The target is a BolA family transcriptional regulator from Betaproteobacteria.

Target sequence: MRKLAVGSELEARLSANFPGAQIDLIDESHLHAGHAGAKAGGAHFRLRIVHSSFAGLSRVARHRLVYDAVSDWMPQRIHALSVQALSPEE

Starting minibinder: MSEEEREREIRRRLAPKLEAVAERLAELTPDPEPAPEERARILARLRADIEAVVAADGAPAGFILARVDEIIASPGPLDEIMYLILQLGR

Here is the predicted structure of the unmutated complex.
Amino acid sequence: MRKLAVGSELEARLSANFPGAQIDLIDESHLHAGHAGAKAGGAHFRLRIVHSSFAGLSRVARHRLVYDAVSDWMPQRIHALSVQALSPEE
Amino acid sequence: MSEEEREREIRRRLAPKLEAVAERLAELTPDPEPAPEERARILARLRADIEAVVAADGAPAGFILARVDEIIASPGPLDEIMYLILQLGR
């Protein structure tokens, strides 16, 4: 049985929660190796996600939707997640 | 009333005010990953605004401020910090 990397599982989870989204995900864990979070082994990601569900929502509301989709993985598997959430018309 | 029930009631009562603080700061801070000095100023303002919300409520809510101090110490982007603050009201 092949074990998927955290980034691949994260992308799959986001695709399931935001069907049809454009997802660009970058693993930035190497930039945080000296922090307490890196000591705990959690990953750091940068996410750009485009989806129609973000239309008309404030930045806080858009980010709430994204973080809610992955909150059960925080902080153990995902130590930090930088989000840019856009609607298709942006 | 148990301590857990009292704390849940305080969180529920403060939730909309914590959301208002987060929304206002997000409007004032379009860059969720500012330079370290600017980040520190923004987090200090967030802490002060939440302290004012707690003080105006009047109930003993030191547990909220203690949790806020832990959240603010997180290395994640400001939007993740604001999301974690919102979770205090749930």
């Amino acid at each position: 049985m092949r074990k998927l990397a955290v980034g691949s599982e994260l992308e799959a989870r986001l695709s399931a929660n935001f069907p049809g989204a454009q997802i660009d995900l970058i693993d930035e864990s190497h930039l945080h190796a000296g922090h307490a979070g890196a000591k705990a082994g959690g990953a750091h990601f940068r996410l750009r996600i485009v989806h129609s569900s973000f239309a008309g929502l404030s930045r806080v509301a858009r980010h709430r939707l994204v973080y809610d989709a992955v909150s059960d993985w925080m902080p153990q598997r995902i130590h930090a997640l930088s989000v840019q959430a856009l609607s298709p018309e942006e | 009333m148990s301590e857990e029930e009292r704390e849940r009631e305080i969180r529920r009562r403060l939730a909309p005010k914590l959301e208002a603080v987060a929304e206002r700061l997000a409007e004032l801070t379009p860059d969720p990953e500012p330079a370290p000095e600017e980040r520190a100023r923004i987090l200090a303002r967030l802490r002060a605004d939440i302290e004012a919300v707690v003080a105006a409520d009047g109930a003993p809510a030191g547990f909220i401020l203690a949790r806020v101090d832990e959240i603010i110490a997180s290395p994640g982007p400001l939007d993740e910090i604001m999301y974690l603050i919102l979770q205090l009201g749930r």

All structures here are computed rather than measured, so read every effect on binding as a prediction.

Q: Does Pro77Ile reduce how well the binder is predicted to hold the target?

A: Yes, the predicted hold is reduced. In the template, our best design so far, Pro77 sits in a binder loop against the target's strand residues Leu81 and Ser82. With isoleucine, no reliable bound arrangement emerges. Proline's ring restrains the backbone, so it may be shaping this loop.

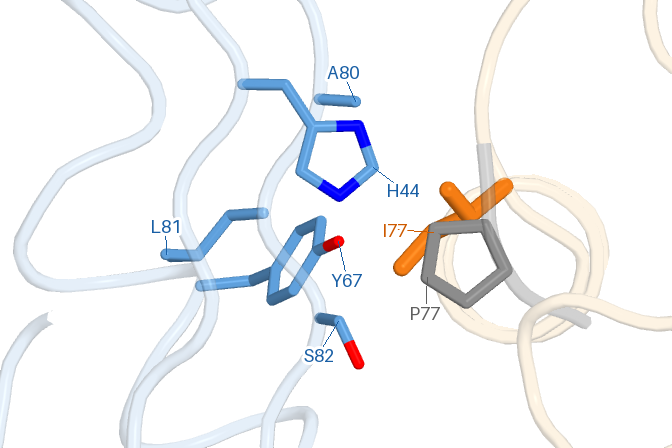
Pro77Ile near target Leu81 and Ser82, with the old side chain gray, the new one orange and target residues blue. Here and below, any dashes link polar atoms that lie close in one sampled model; the text counts only contacts that most of the models share.

Q: Suppose we swap in Tyr83Phe. Is that an upgrade for predicted binding?

A: No, a large downgrade. From the binder's fourth helix, Tyr83 lies against target Arg64, Tyr67 and Asp68 and hydrogen-bonds to Asp68. The variant cannot be placed with confidence. Phenylalanine lacks only the hydroxyl, which suggests that this hydrogen bond is an anchor.

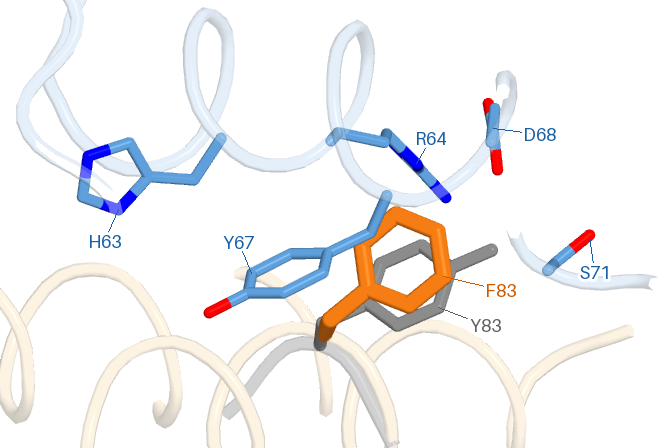
Tyr83Phe near target Arg64, Tyr67 and Asp68, with the variant laid onto the earlier pose.

Q: Does Asp79Glu make this a better binder in the model?

A: No, a worse one. Asp79, also in the fourth helix, forms a salt bridge with target Arg59 and a hydrogen bond with His63. Glutamate rests against His63 and Tyr67 but makes neither bond. The charge is unchanged, so the extra length probably fits poorly.

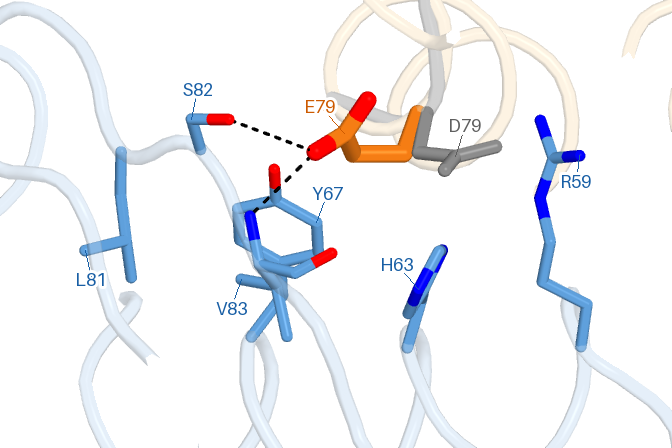
Asp79Glu with target Arg59, His63 and Tyr67.

Q: Should the Asp79Ser variant be expected to bind worse than the template?

A: No, it should bind better, and it becomes the template. Serine also gives up aspartate's bonds, but it nestles against target His63 and Tyr67 and hydrogen-bonds to Tyr67 and the Val83 backbone. Elsewhere, binder Asp31, Pro32 and Leu86 gain contacts while Glu33 loses its bonds. A small polar group seems to matter more here than charge.

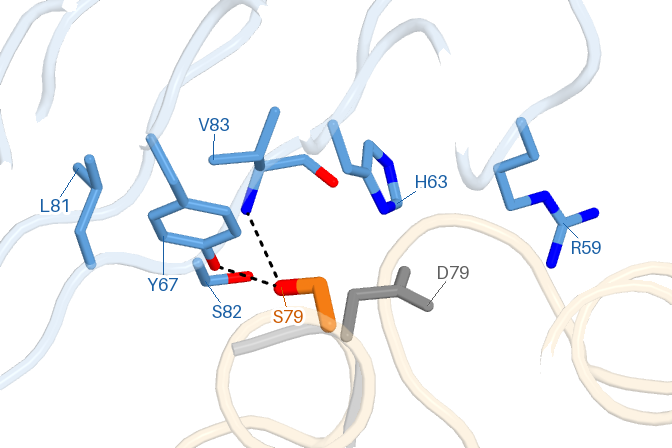
Asp79Ser with target His63, Tyr67 and Val83.

Q: Does the Glu23Leu variant retain less predicted affinity than the template?

A: Yes, it retains less. Glu23, in the binder's first helix, leans on target Val60, and leucine does the same, so the more hydrophobic side chain finds no new partner. Binder Glu33 recovers its bonds, but Ser79 loses its packing against target Tyr67 and Asp31 leaves Arg59. The cost may lie in these indirect changes.

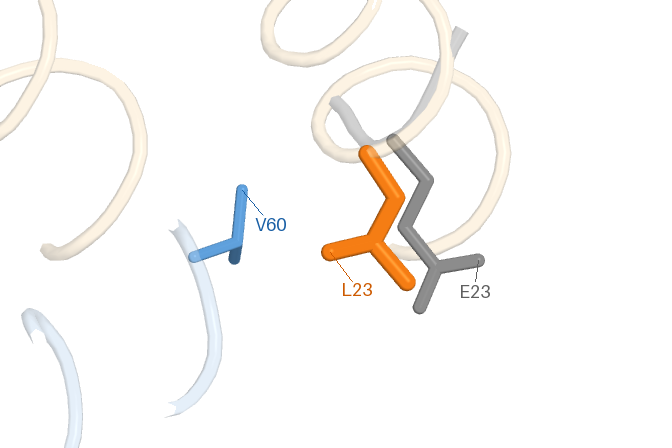
Glu23Leu beside target Val60, with the old binder laid onto the new pose.

Q: With Leu86Asp, is modelled binding tightened or loosened?

A: Seemingly neither, so the template stays. Leu86, in the fourth helix, touches target Val60 and Arg64. Aspartate keeps the Val60 contact and forms a salt bridge with Arg64. The new charge pair perhaps just offsets the lost hydrophobic surface.

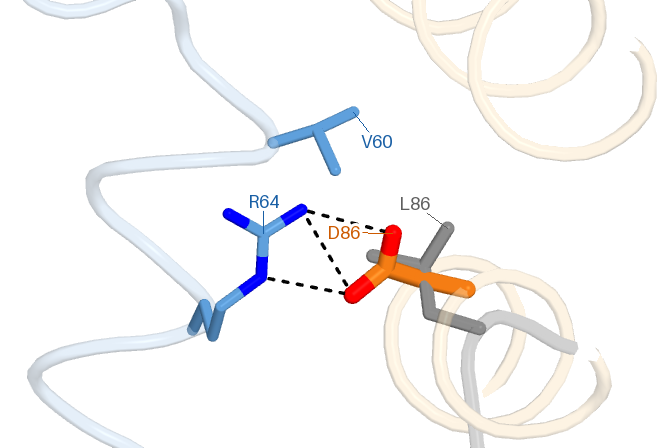
Leu86Asp with target Val60 and Arg64.

Q: Does Ala26Ser weaken the binder's predicted grip?

A: No, the grip becomes firmer, and we carry Ser26 forward. This first-helix position hydrogen-bonds to target Arg59 through its own backbone, both before and after the swap. The hydroxyl gains no target partner, so the contacts leave the improvement unexplained.

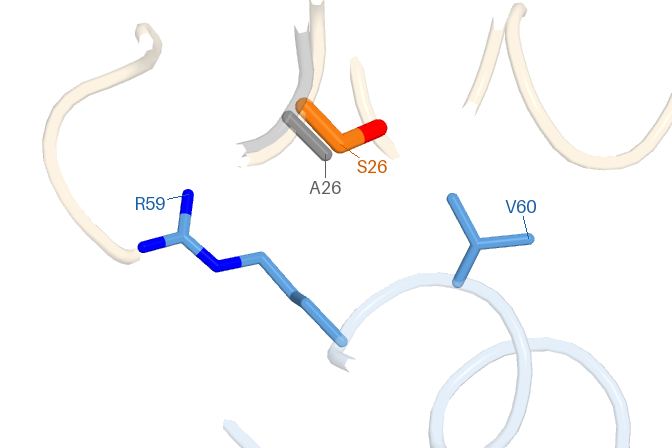
Ala26Ser beside target Arg59 and Val60.

Q: Suppose we make Pro32Lys and Arg90Glu together. Is that a predicted upgrade?

A: No, a steep downgrade. Binder loop residue Pro32 only grazes target Ser82, Val83 and Gln84. Arg90, the binder's last residue, lies against target Arg64 despite their like charges and forms a salt bridge with Asp68. Neither replacement keeps a steady contact. Losing that bridge is a plausible cause, but this variant cannot separate the swaps.

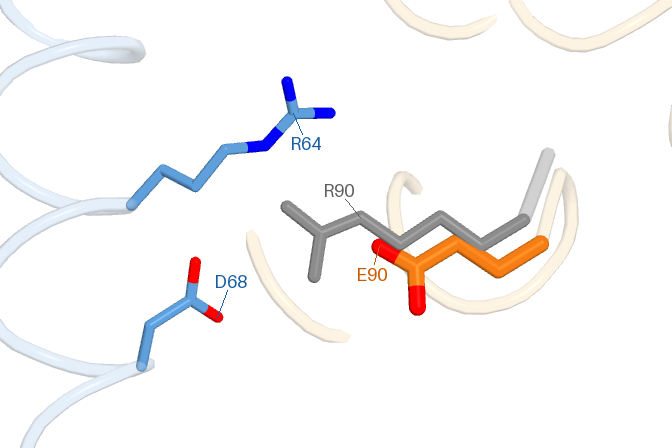
Arg90Glu with target Arg64 and Asp68.

Q: Does Arg90Trp improve the binder's computed performance?

A: No, it makes it far worse. Tryptophan could in principle stack on target Arg64, but it makes no lasting contact, and the salt bridge to Asp68 is gone. With only this position changed, we have better grounds to infer that the long, positive side chain matters.

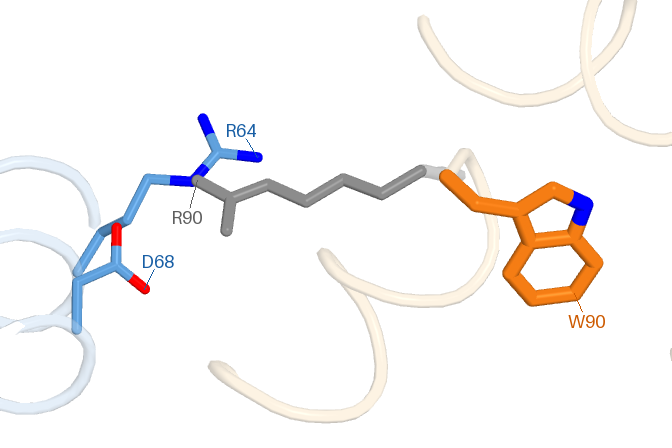
Arg90Trp with target Arg64 and Asp68.

Q: Would we predict the Glu19Asp variant to bind worse than the template?

A: Yes, much worse. Glu19, in the first helix, forms a salt bridge with target Arg64 in the starting design, though it just brushes that residue in the template. With aspartate, the binder's placement becomes uncertain. Shorter reach may be responsible, but so faint a contact hardly explains so large a loss.

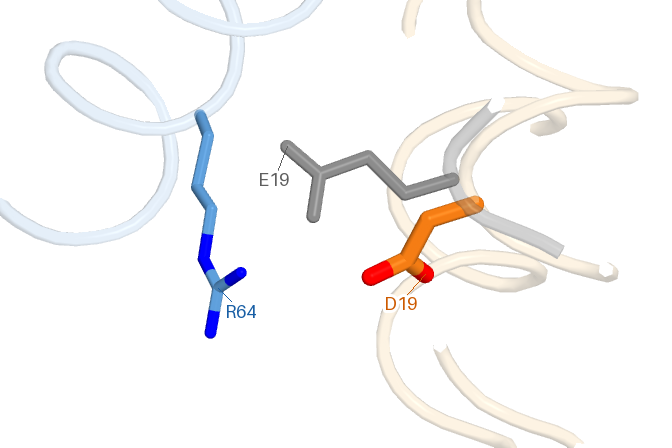
Glu19Asp beside target Arg64.

Q: Does the Ser26Glu variant keep less of the template's computed affinity?

A: Yes, far less. Glutamate preserves the backbone bond to target Arg59, and adds packing on Val60 and hydrogen bonds to His63 and the Val60 backbone. Meanwhile, binder Asp31 comes away from target Arg59 and Gln84. Extra contacts need not help: a large, charged group may be costly to accommodate here.

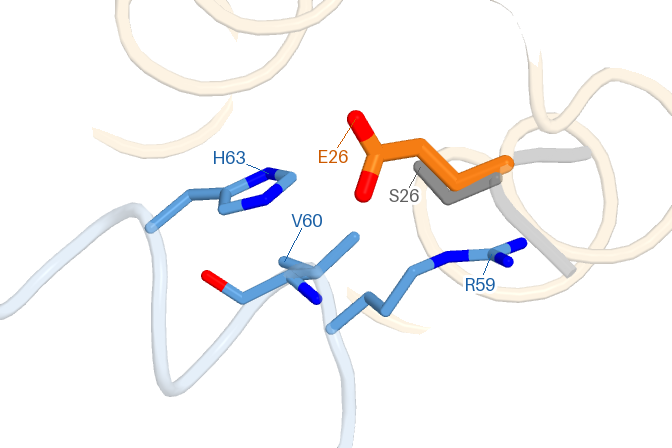
Ser26Glu with target Arg59, Val60 and His63.

Q: With Pro77Trp, is binding predicted to tighten or loosen?

A: It loosens sharply, by the look of it. The template's proline rests on target Ala80 and Ser82, whereas the tryptophan variant yields no dependable pose. As with isoleucine, added bulk or lost backbone restraint may disrupt the loop.

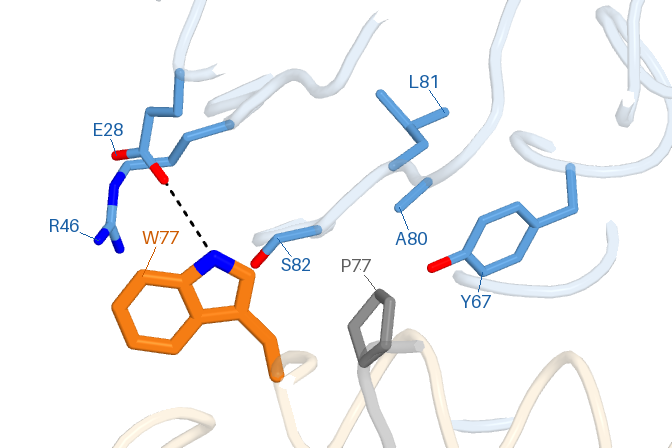
Pro77Trp near target Ala80, Leu81 and Ser82.

Q: Does Glu80Tyr lessen the modelled hold on the target?

A: Yes, the hold is reduced. Glu80, in the fourth helix, lies against target Tyr67 and Met74, bonds to Tyr67 through its backbone, and hydrogen-bonds to the Leu81 backbone. Tyrosine keeps the packing but loses the bonds, and binder Thr29 and Asp31 also lose contacts. Packing alone is apparently not enough here.

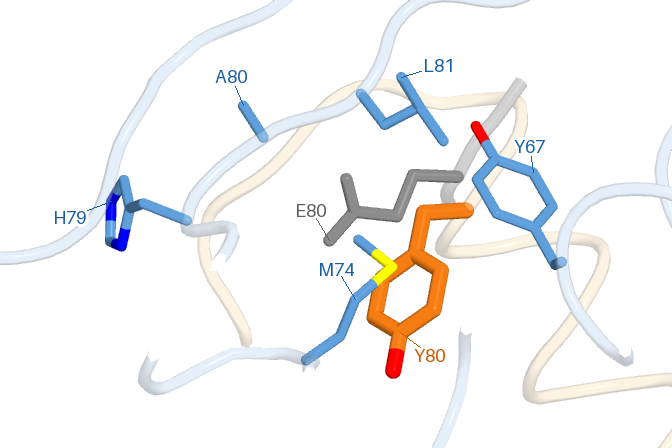
Glu80Tyr with target Tyr67, Met74 and Leu81.

Q: Suppose we combine Glu38Thr and Glu80Gln. Is that an upgrade for expected binding?

A: Yes, an upgrade, and both swaps enter the template. Position 38, in the binder's second helix, has no steady target contact either way. Gln80 keeps glutamate's contacts and adds a hydrogen bond to the backbone of target His79, plausibly because an amide can donate as well as accept. Binder Glu27 gains a salt bridge to target Arg59 as Thr29 and Asp31 let go of it. Neither swap is tested alone, so neither can take the credit.

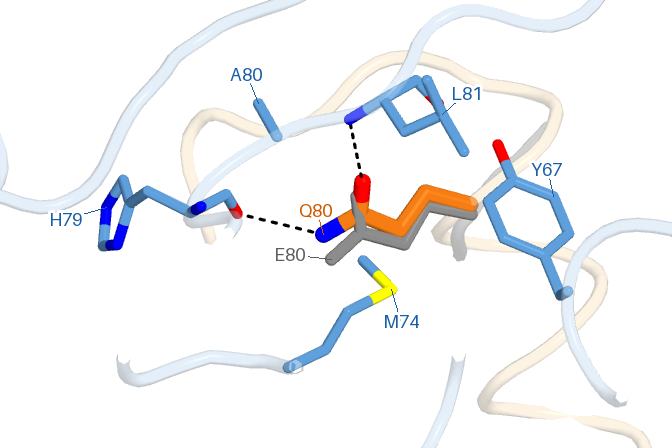
Glu80Gln with target Tyr67, Met74, His79 and Leu81.

Q: Does Glu19Gln give us a better predicted binder?

A: No, it is about the same, and we keep glutamate. In this template Glu19 forms a salt bridge with target Arg64, which glutamine replaces with a hydrogen bond. Set beside the aspartate variant, this suggests that length counts for more than charge.

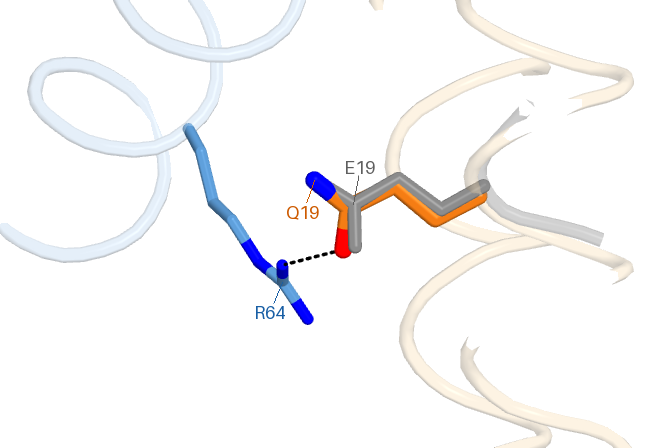
Glu19Gln beside target Arg64.

Q: Should a variant with Ile50Val and Gly76Tyr bind worse than the template, as modelled?

A: Yes, worse. Neither Ile50, in the binder's second helix, nor loop residue Gly76 steadily touches the target, and Val50 does not either. Tyr76 hydrogen-bonds to target Glu28 and spreads over His44 to Arg46 and Ala80 to Ser82. But the pose shifts, and binder Ser26 and Glu27 lose their bonds to target Arg59. The ring may displace the binder, though Val50 could also contribute.

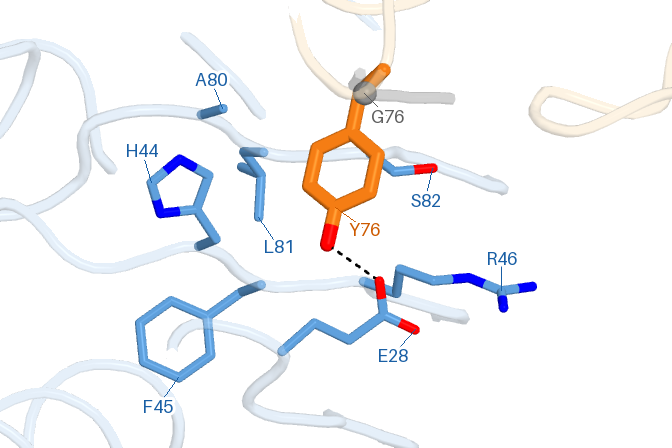
Gly76Tyr with target Glu28, His44, Arg46 and Ser82, the old binder laid onto the new pose.

Q: Does the Glu27Gln variant retain less predicted affinity than the template?

A: No, it retains about the same, and the template stands. Glu27, in the first helix, lies against target Arg59 and forms a salt bridge with it, while glutamine scarcely reaches it. The bridge seems dispensable, perhaps offset by a hydrogen bond gained between binder Glu23 and target Ser58.

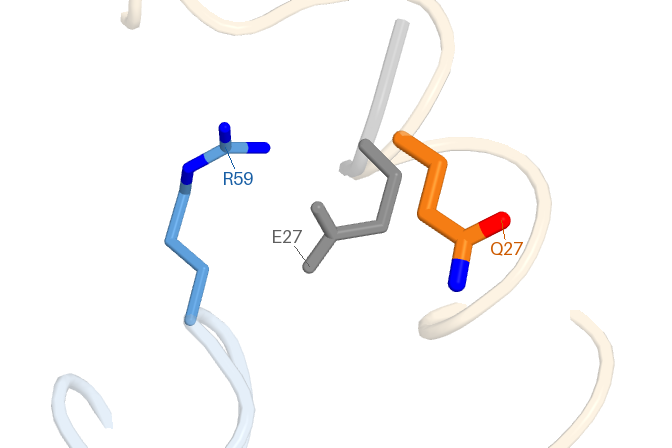
Glu27Gln beside target Arg59.

The best design overall carries Ala26Ser, Glu38Thr, Asp79Ser and Glu80Gln. It is predicted to bind far better than the start, with a confidently modelled interface.

Final sequence: MSEEEREREIRRRLAPKLEAVAERLSELTPDPEPAPETRARILARLRADIEAVVAADGAPAGFILARVDEIIASPGPLSQIMYLILQLGR

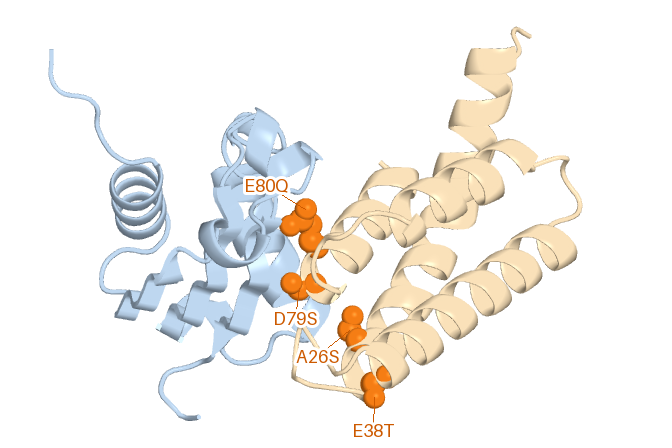
The final complex, with the target pale blue, the binder pale orange and side chains that differ from the start as orange spheres.

So what does this target want? The predictions favor a binder that covers its helix from Arg59 to Asp68 and the neighboring strand from Ala80 to Val83. On the binder, they favor Tyr83 with its hydroxyl and Arg90 with its positive charge, both meeting target Asp68. They favor proline at 77, a small polar serine at 79, and at 80 a side chain such as glutamine that can bond to the target's backbone. In the first helix, they prefer serine at 26, glutamate over leucine at 23, and the reach of glutamate or glutamine at 19. Positions 27 and 86 look more forgiving.

The predictions discourage replacing Tyr83 or Arg90, shortening residue 19, putting glutamate at 26 or 79, and placing bulky rings at 77, 80 and possibly 76. They also warn against judging a swap by its new contacts alone, since a local gain can accompany a poorer fit overall.